User: What surface does this minibinder cover on its target, a C-type lectin domain-containing protein from Calyptratae?
Target: MAGSLFNFKWVVILLAIIKVTKGTPHDKWQKVDEAGKIFIEQEQKFTWFEANNECAVRNMTLIAVDTFEKNQVIDSLLRKKFHVSPNLWIGGSDLDQEGKFIWTSTGKMFDFTNWQHQQPDNSKNEGHCVHYRINSDFEWNNAPCWRKMGFICEEN
Starting binder: MSDFKNPTTLKDYREFLKELKELIKSYKDLVENAGANPLDLKIFKKAYKRLKKEYKEKKKENKKTGKKDDE

A model of the two together, with the target as the first chain:
Amino acid sequence: MAGSLFNFKWVVILLAIIKVTKGTPHDKWQKVDEAGKIFIEQEQKFTWFEANNECAVRNMTLIAVDTFEKNQVIDSLLRKKFHVSPNLWIGGSDLDQEGKFIWTSTGKMFDFTNWQHQQPDNSKNEGHCVHYRINSDFEWNNAPCWRKMGFICEEN
Amino acid sequence: MSDFKNPTTLKDYREFLKELKELIKSYKDLVENAGANPLDLKIFKKAYKRLKKEYKEKKKENKKTGKKDDE
């Protein structure tokens, strides 16, 4: 009875590693001066939680655009890649505490922001997750976290 | 200009909660075995509890108005 047993847990880990190293198209990876890689997924197929998971399997995190200087770098990168801003999840939410936006990678509250005018709008109490908004001149909006968008990861 | 703001049906919300619960299970494995950030897992678990509470409130409101889960 010493047959080879399929270990599902190790297969899932190996498949995640292989996916990150083997099949990721190079055009989704961008190099940023401060020793980081940026991964951009433009397909509108991921909830905010799924986007977090996609970053994590790549040893990355959803991007924290937490300074004016970082925003300038990312804005420039996005404008080179996209003619119009797409919907892209980033690593901000108020899921931990309503009305208190934090970057999940650091746990720090938002200080620098790039909200689209009159955002965030909390009138319906549904917009808990932060994204670059489609057709918004690369500004942010808050939206229900179950919506399907692309995403941006940054290296840890 | 405006993001999709339409409320989901209770059925859609329930399916999302199911999917989120399964994602939390798989993310826990990433934290334990692949170095994923445990702060994310903490936030996901809190999000699940909060969103489940919102689901219960919506279900209560639909019961008052006679609205069905797929409306």

Expert: The binder's two helices cover a target helix running from W48 to V57, along with nearby loops bearing L95, D96, T104, W146 and R147. All structures here are computed, and each change in binding reflects how a structure prediction model rates that variant's interface, with nothing measured.

User: What does L30Y do in the binder's first helix?

Expert: Predicted affinity falls sharply. Binder L30 rests against target V57, and with tyrosine the model cannot place the binder reliably. The ring may be too bulky for this spot.

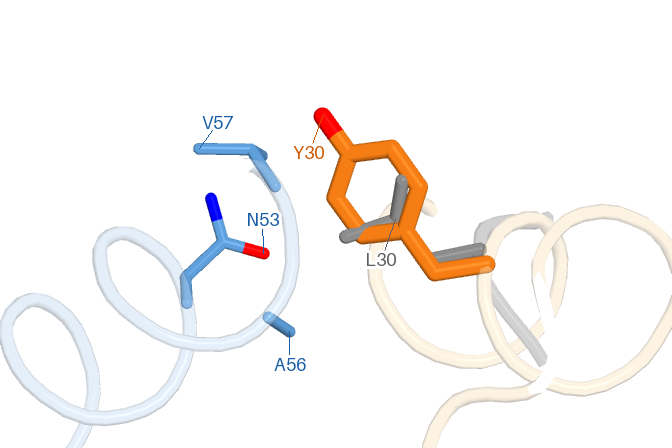
L30Y near target N53, A56 and V57, with the old side chain gray, the new one orange and target residues blue. Dashes in these pictures mark polar contacts in a single prediction; some don't hold up in repeat predictions, and the text doesn't count them.

User: And K58R, in the second helix?

Expert: Predicted affinity is essentially unchanged. The lysine only grazes target E126, and arginine keeps the charge but finds no lasting partner.

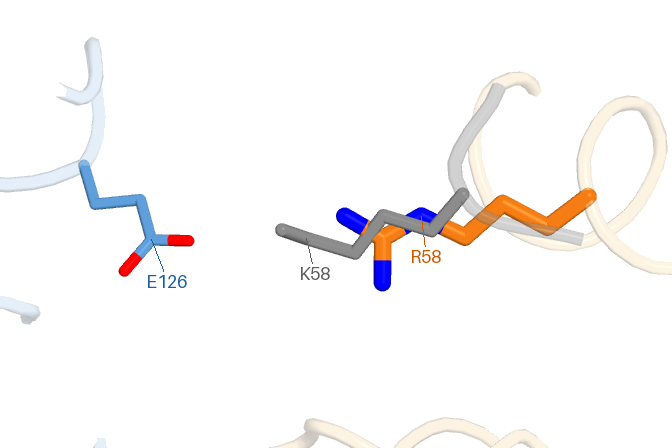
K58R beside target E126.

User: How about N6F, in the N-terminal loop?

Expert: This design is a far poorer predicted binder. The asparagine just brushes target W146, and phenylalanine leaves the binding mode uncertain. So faint an original contact does not explain the drop.

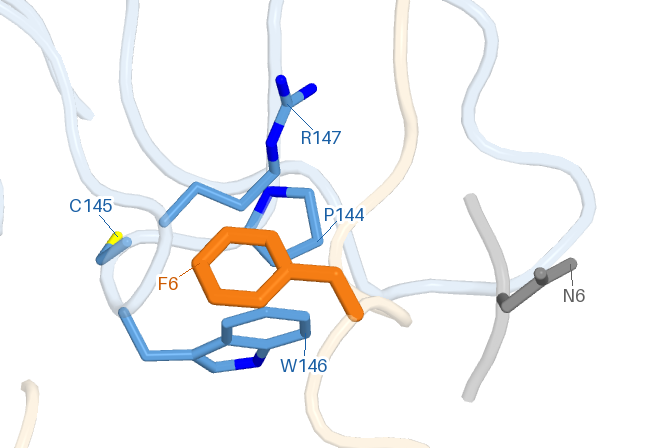
N6F laid onto the earlier design's pose, with target P144, C145, W146 and R147.

User: What happens with L30E?

Expert: The predicted effect is strongly negative. Leucine's nonpolar contact with target V57 gives way to an unreliable placement of the whole binder. A carboxylate is probably costly to shield from water beside valine.

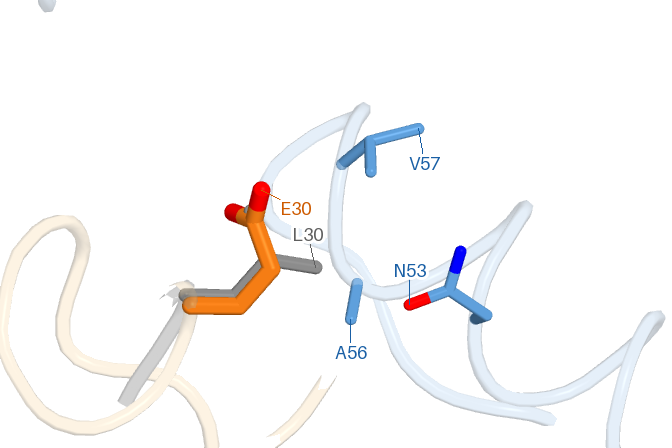
L30E with target N53, A56 and V57.

User: What about D3V, in the N-terminal loop?

Expert: It scores level with the starting design. The aspartate's salt bridges to target R133 and R147 disappear, the binder shifts, and its N6 settles against target W146. Those bridges appear dispensable, or the shift compensates.

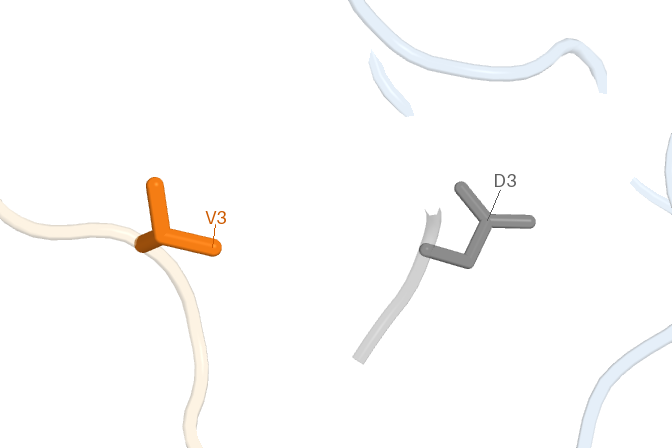
D3V with the old binder laid onto the new pose and no target residue close enough to draw.

User: How does F44W fare in the second helix?

Expert: Predicted affinity decreases. Binder F44 nestles among target W48, F49 and N52. Tryptophan keeps F49 and N52 but loses W48 as the binder moves, suggesting that the larger ring fits less well.

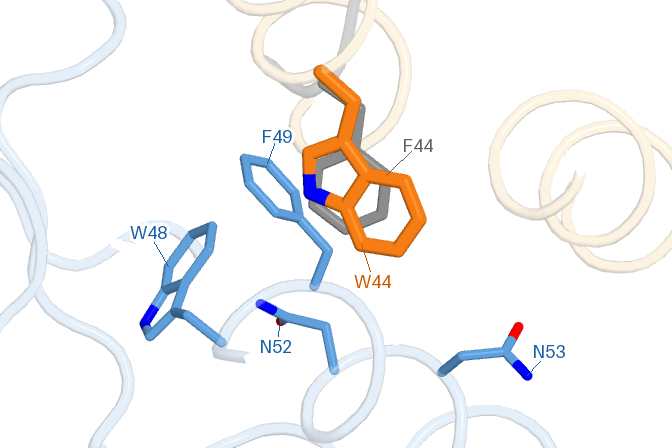
F44W among target W48, F49, N52 and N53.

User: And E54W, further along that helix?

Expert: The predicted effect is neutral. The binder repositions, but neither glutamate nor tryptophan engages the target consistently, so the added nonpolar surface seems to go unused.

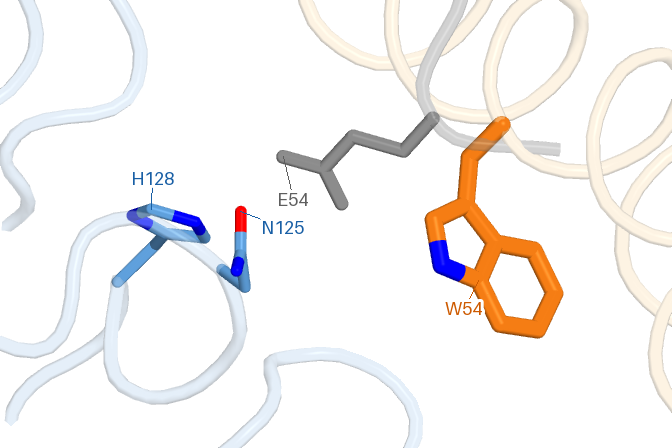
E54W near target N125 and H128.

User: What does D3E do?

Expert: Predicted affinity holds steady. Despite its matching charge, the longer glutamate does not maintain the salt bridges to target R133 and R147. As with valine, losing them carries no apparent cost.

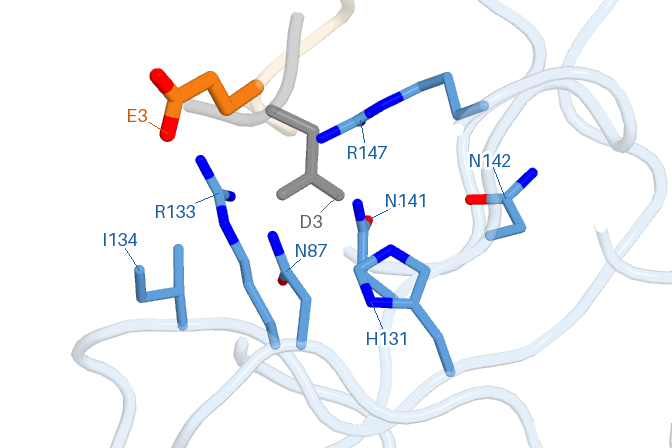
D3E with nearby target residues including R133 and R147.

User: How about K5G, in the same loop?

Expert: Predicted affinity rises sharply, and this design becomes the current lead. The lysine has no regular partner, while glycine lightly meets target W146 and R147. The binder shifts: its L20 gains target W146, L30 gains A56, and D40 hydrogen-bonds to N52, although F16 leaves F49. Glycine's flexibility and lack of a side chain may let the helices seat better.

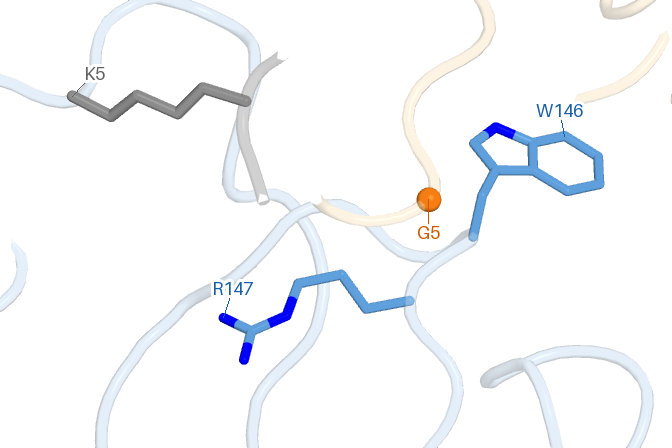
K5G by target W146 and R147, with the old binder laid onto the new pose.

User: What does L30A do on that background?

Expert: It scores far below the current lead. Leucine now spans target A56 and V57, and alanine holds neither. Binder F4 also loses target R147, while binder N37 and D40 lose hydrogen bonds to T104 and N52, respectively. Together with the tyrosine and glutamate results, this suggests a need for a medium-sized nonpolar side chain.

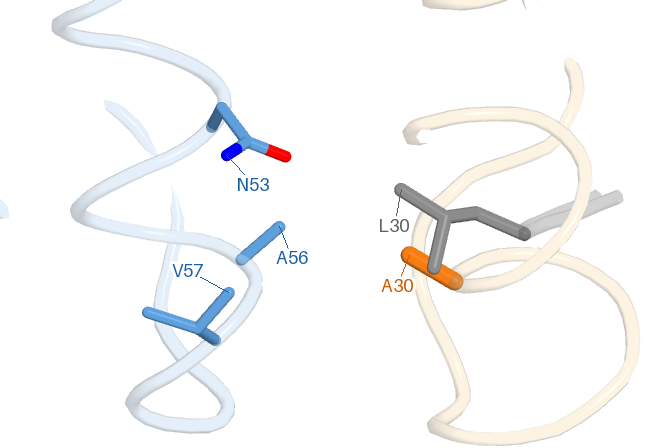
L30A facing target N53, A56 and V57.

User: And N6E?

Expert: Predicted affinity barely moves. In the current lead, the asparagine lies against target P144, and glutamate gives up that contact. It seems to matter little, so phenylalanine's earlier penalty may come from the ring itself, though the backgrounds differ.

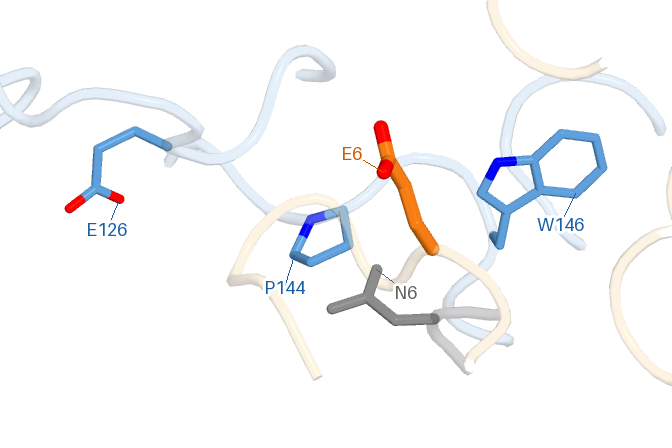
N6E near target E126, P144 and W146.

User: What about N37D, in the loop between the helices?

Expert: The design is a much poorer predicted binder. The asparagine hydrogen-bonds to the backbone of target T104, and with aspartate no dependable arrangement emerges. Aspartate is similar in size but charged and unable to donate a side-chain hydrogen bond, which could leave it facing a backbone carbonyl unfavorably.

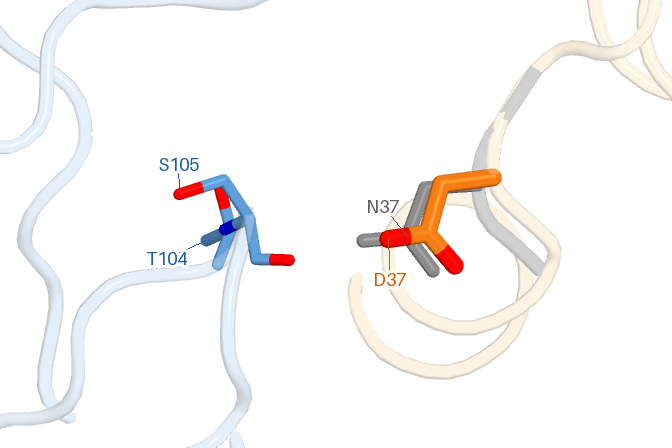
N37D beside target T104 and S105.

User: How does N37F compare?

Expert: It scores below the current lead. Phenylalanine trades the T104 bond for contact with target T61 and N156. Binder N6 gains a hydrogen bond to target E126, but binder F4 loses R147 and D40 loses its bond to N52. Both replacements at position 37 lack asparagine's donor group, which points to that group's value.

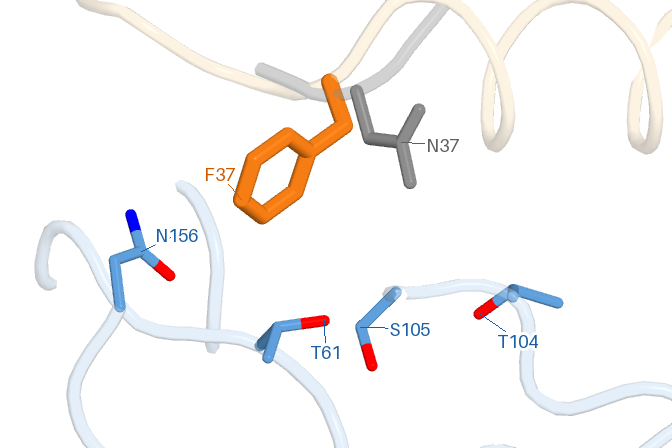
N37F with target T61, T104, S105 and N156.

User: What happens with Y27F, in the first helix?

Expert: Predicted affinity increases, making K5G/Y27F the current lead. Tyrosine hydrogen-bonds to target N52 and leans on N53 and A56, whereas phenylalanine lies against all of them without that bond. Binder N6 also gains a hydrogen bond to target E126, and binder F4 loses R147. The ring seems to do the useful work, and the hydroxyl may not repay the cost of leaving water.

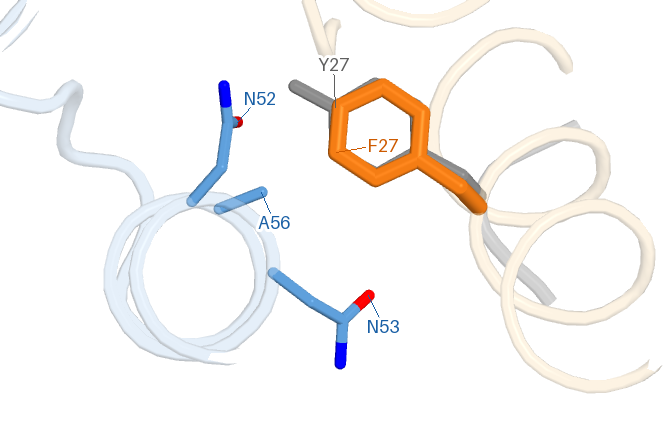
Y27F against target N52, N53 and A56.

User: And G5I?

Expert: The predicted effect is negative, so glycine stays. Isoleucine loses glycine's light contact with target W146 and R147. Like the original lysine, it is bulkier and less flexible in its backbone, which may restrict the loop.

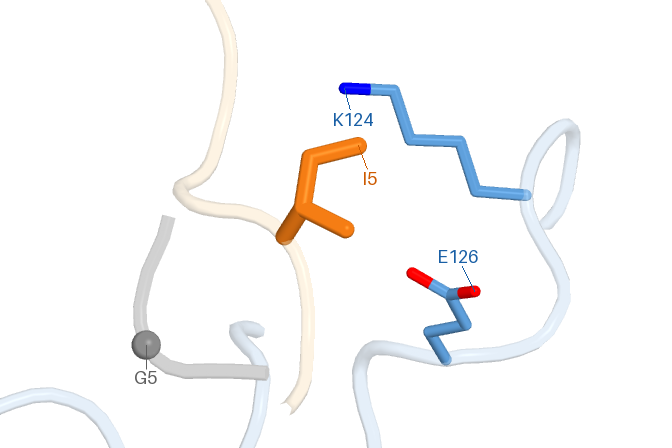
G5I near target K124 and E126, with the old binder laid onto the new pose.

User: What does F16R do in the first helix?

Expert: This design is a better predicted binder, and the substitution is kept. Both phenylalanine and arginine sit against target W146, so the contacts alone do not explain the gain. Arginine may form a cation–π interaction with the indole while tolerating water better.

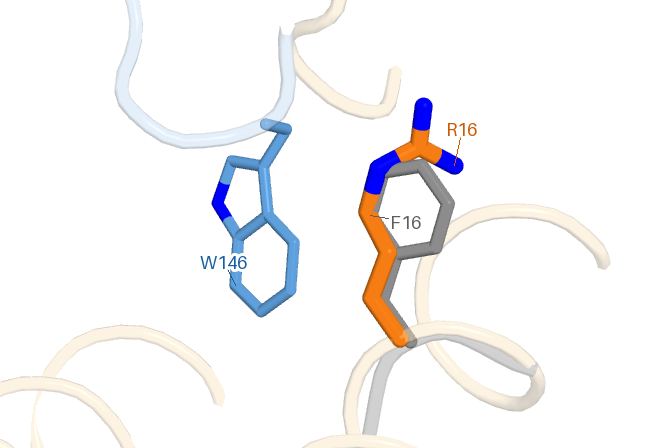
F16R against target W146.

User: Which design comes out best overall?

Expert: K5G/F16R/Y27F does. It has a confidently modelled interface and scores far above the start.
Final binder: MSDFGNPTTLKDYRERLKELKELIKSFKDLVENAGANPLDLKIFKKAYKRLKKEYKEKKKENKKTGKKDDE

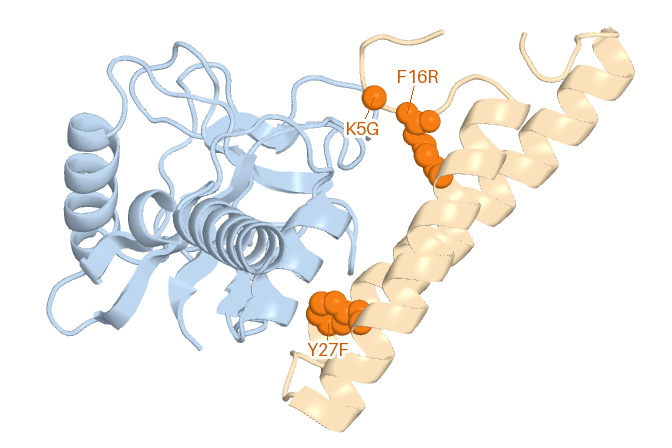
The final complex, with the target pale blue, the binder pale orange and the side chains that differ from the start as orange spheres.

User: So what does this target want from a binder?

Expert: The predictions favor nonpolar side chains fitted along the target helix: binder L30 against A56 and V57, F27 against N52, N53 and A56, and F44 against W48, F49 and N52. Binder L20, L23, I43 and A47 extend that cover, though their roles are not tested by substitution.

Around the edge, they favor asparagine at binder position 37 for the target T104 backbone, arginine at 16 against target W146, and glycine at 5. Also modelled, but untested, are hydrogen bonds from binder D40 to target N52 and T104, and salt bridges from binder K42 and K46 to target D96.

They argue against enlarging, shrinking or charging binder L30, replacing N37 with aspartate or phenylalanine, and putting tryptophan at 44, phenylalanine at 6 or a bulky residue at 5. The substitutions tried at 3, 54 and 58 make little predicted difference.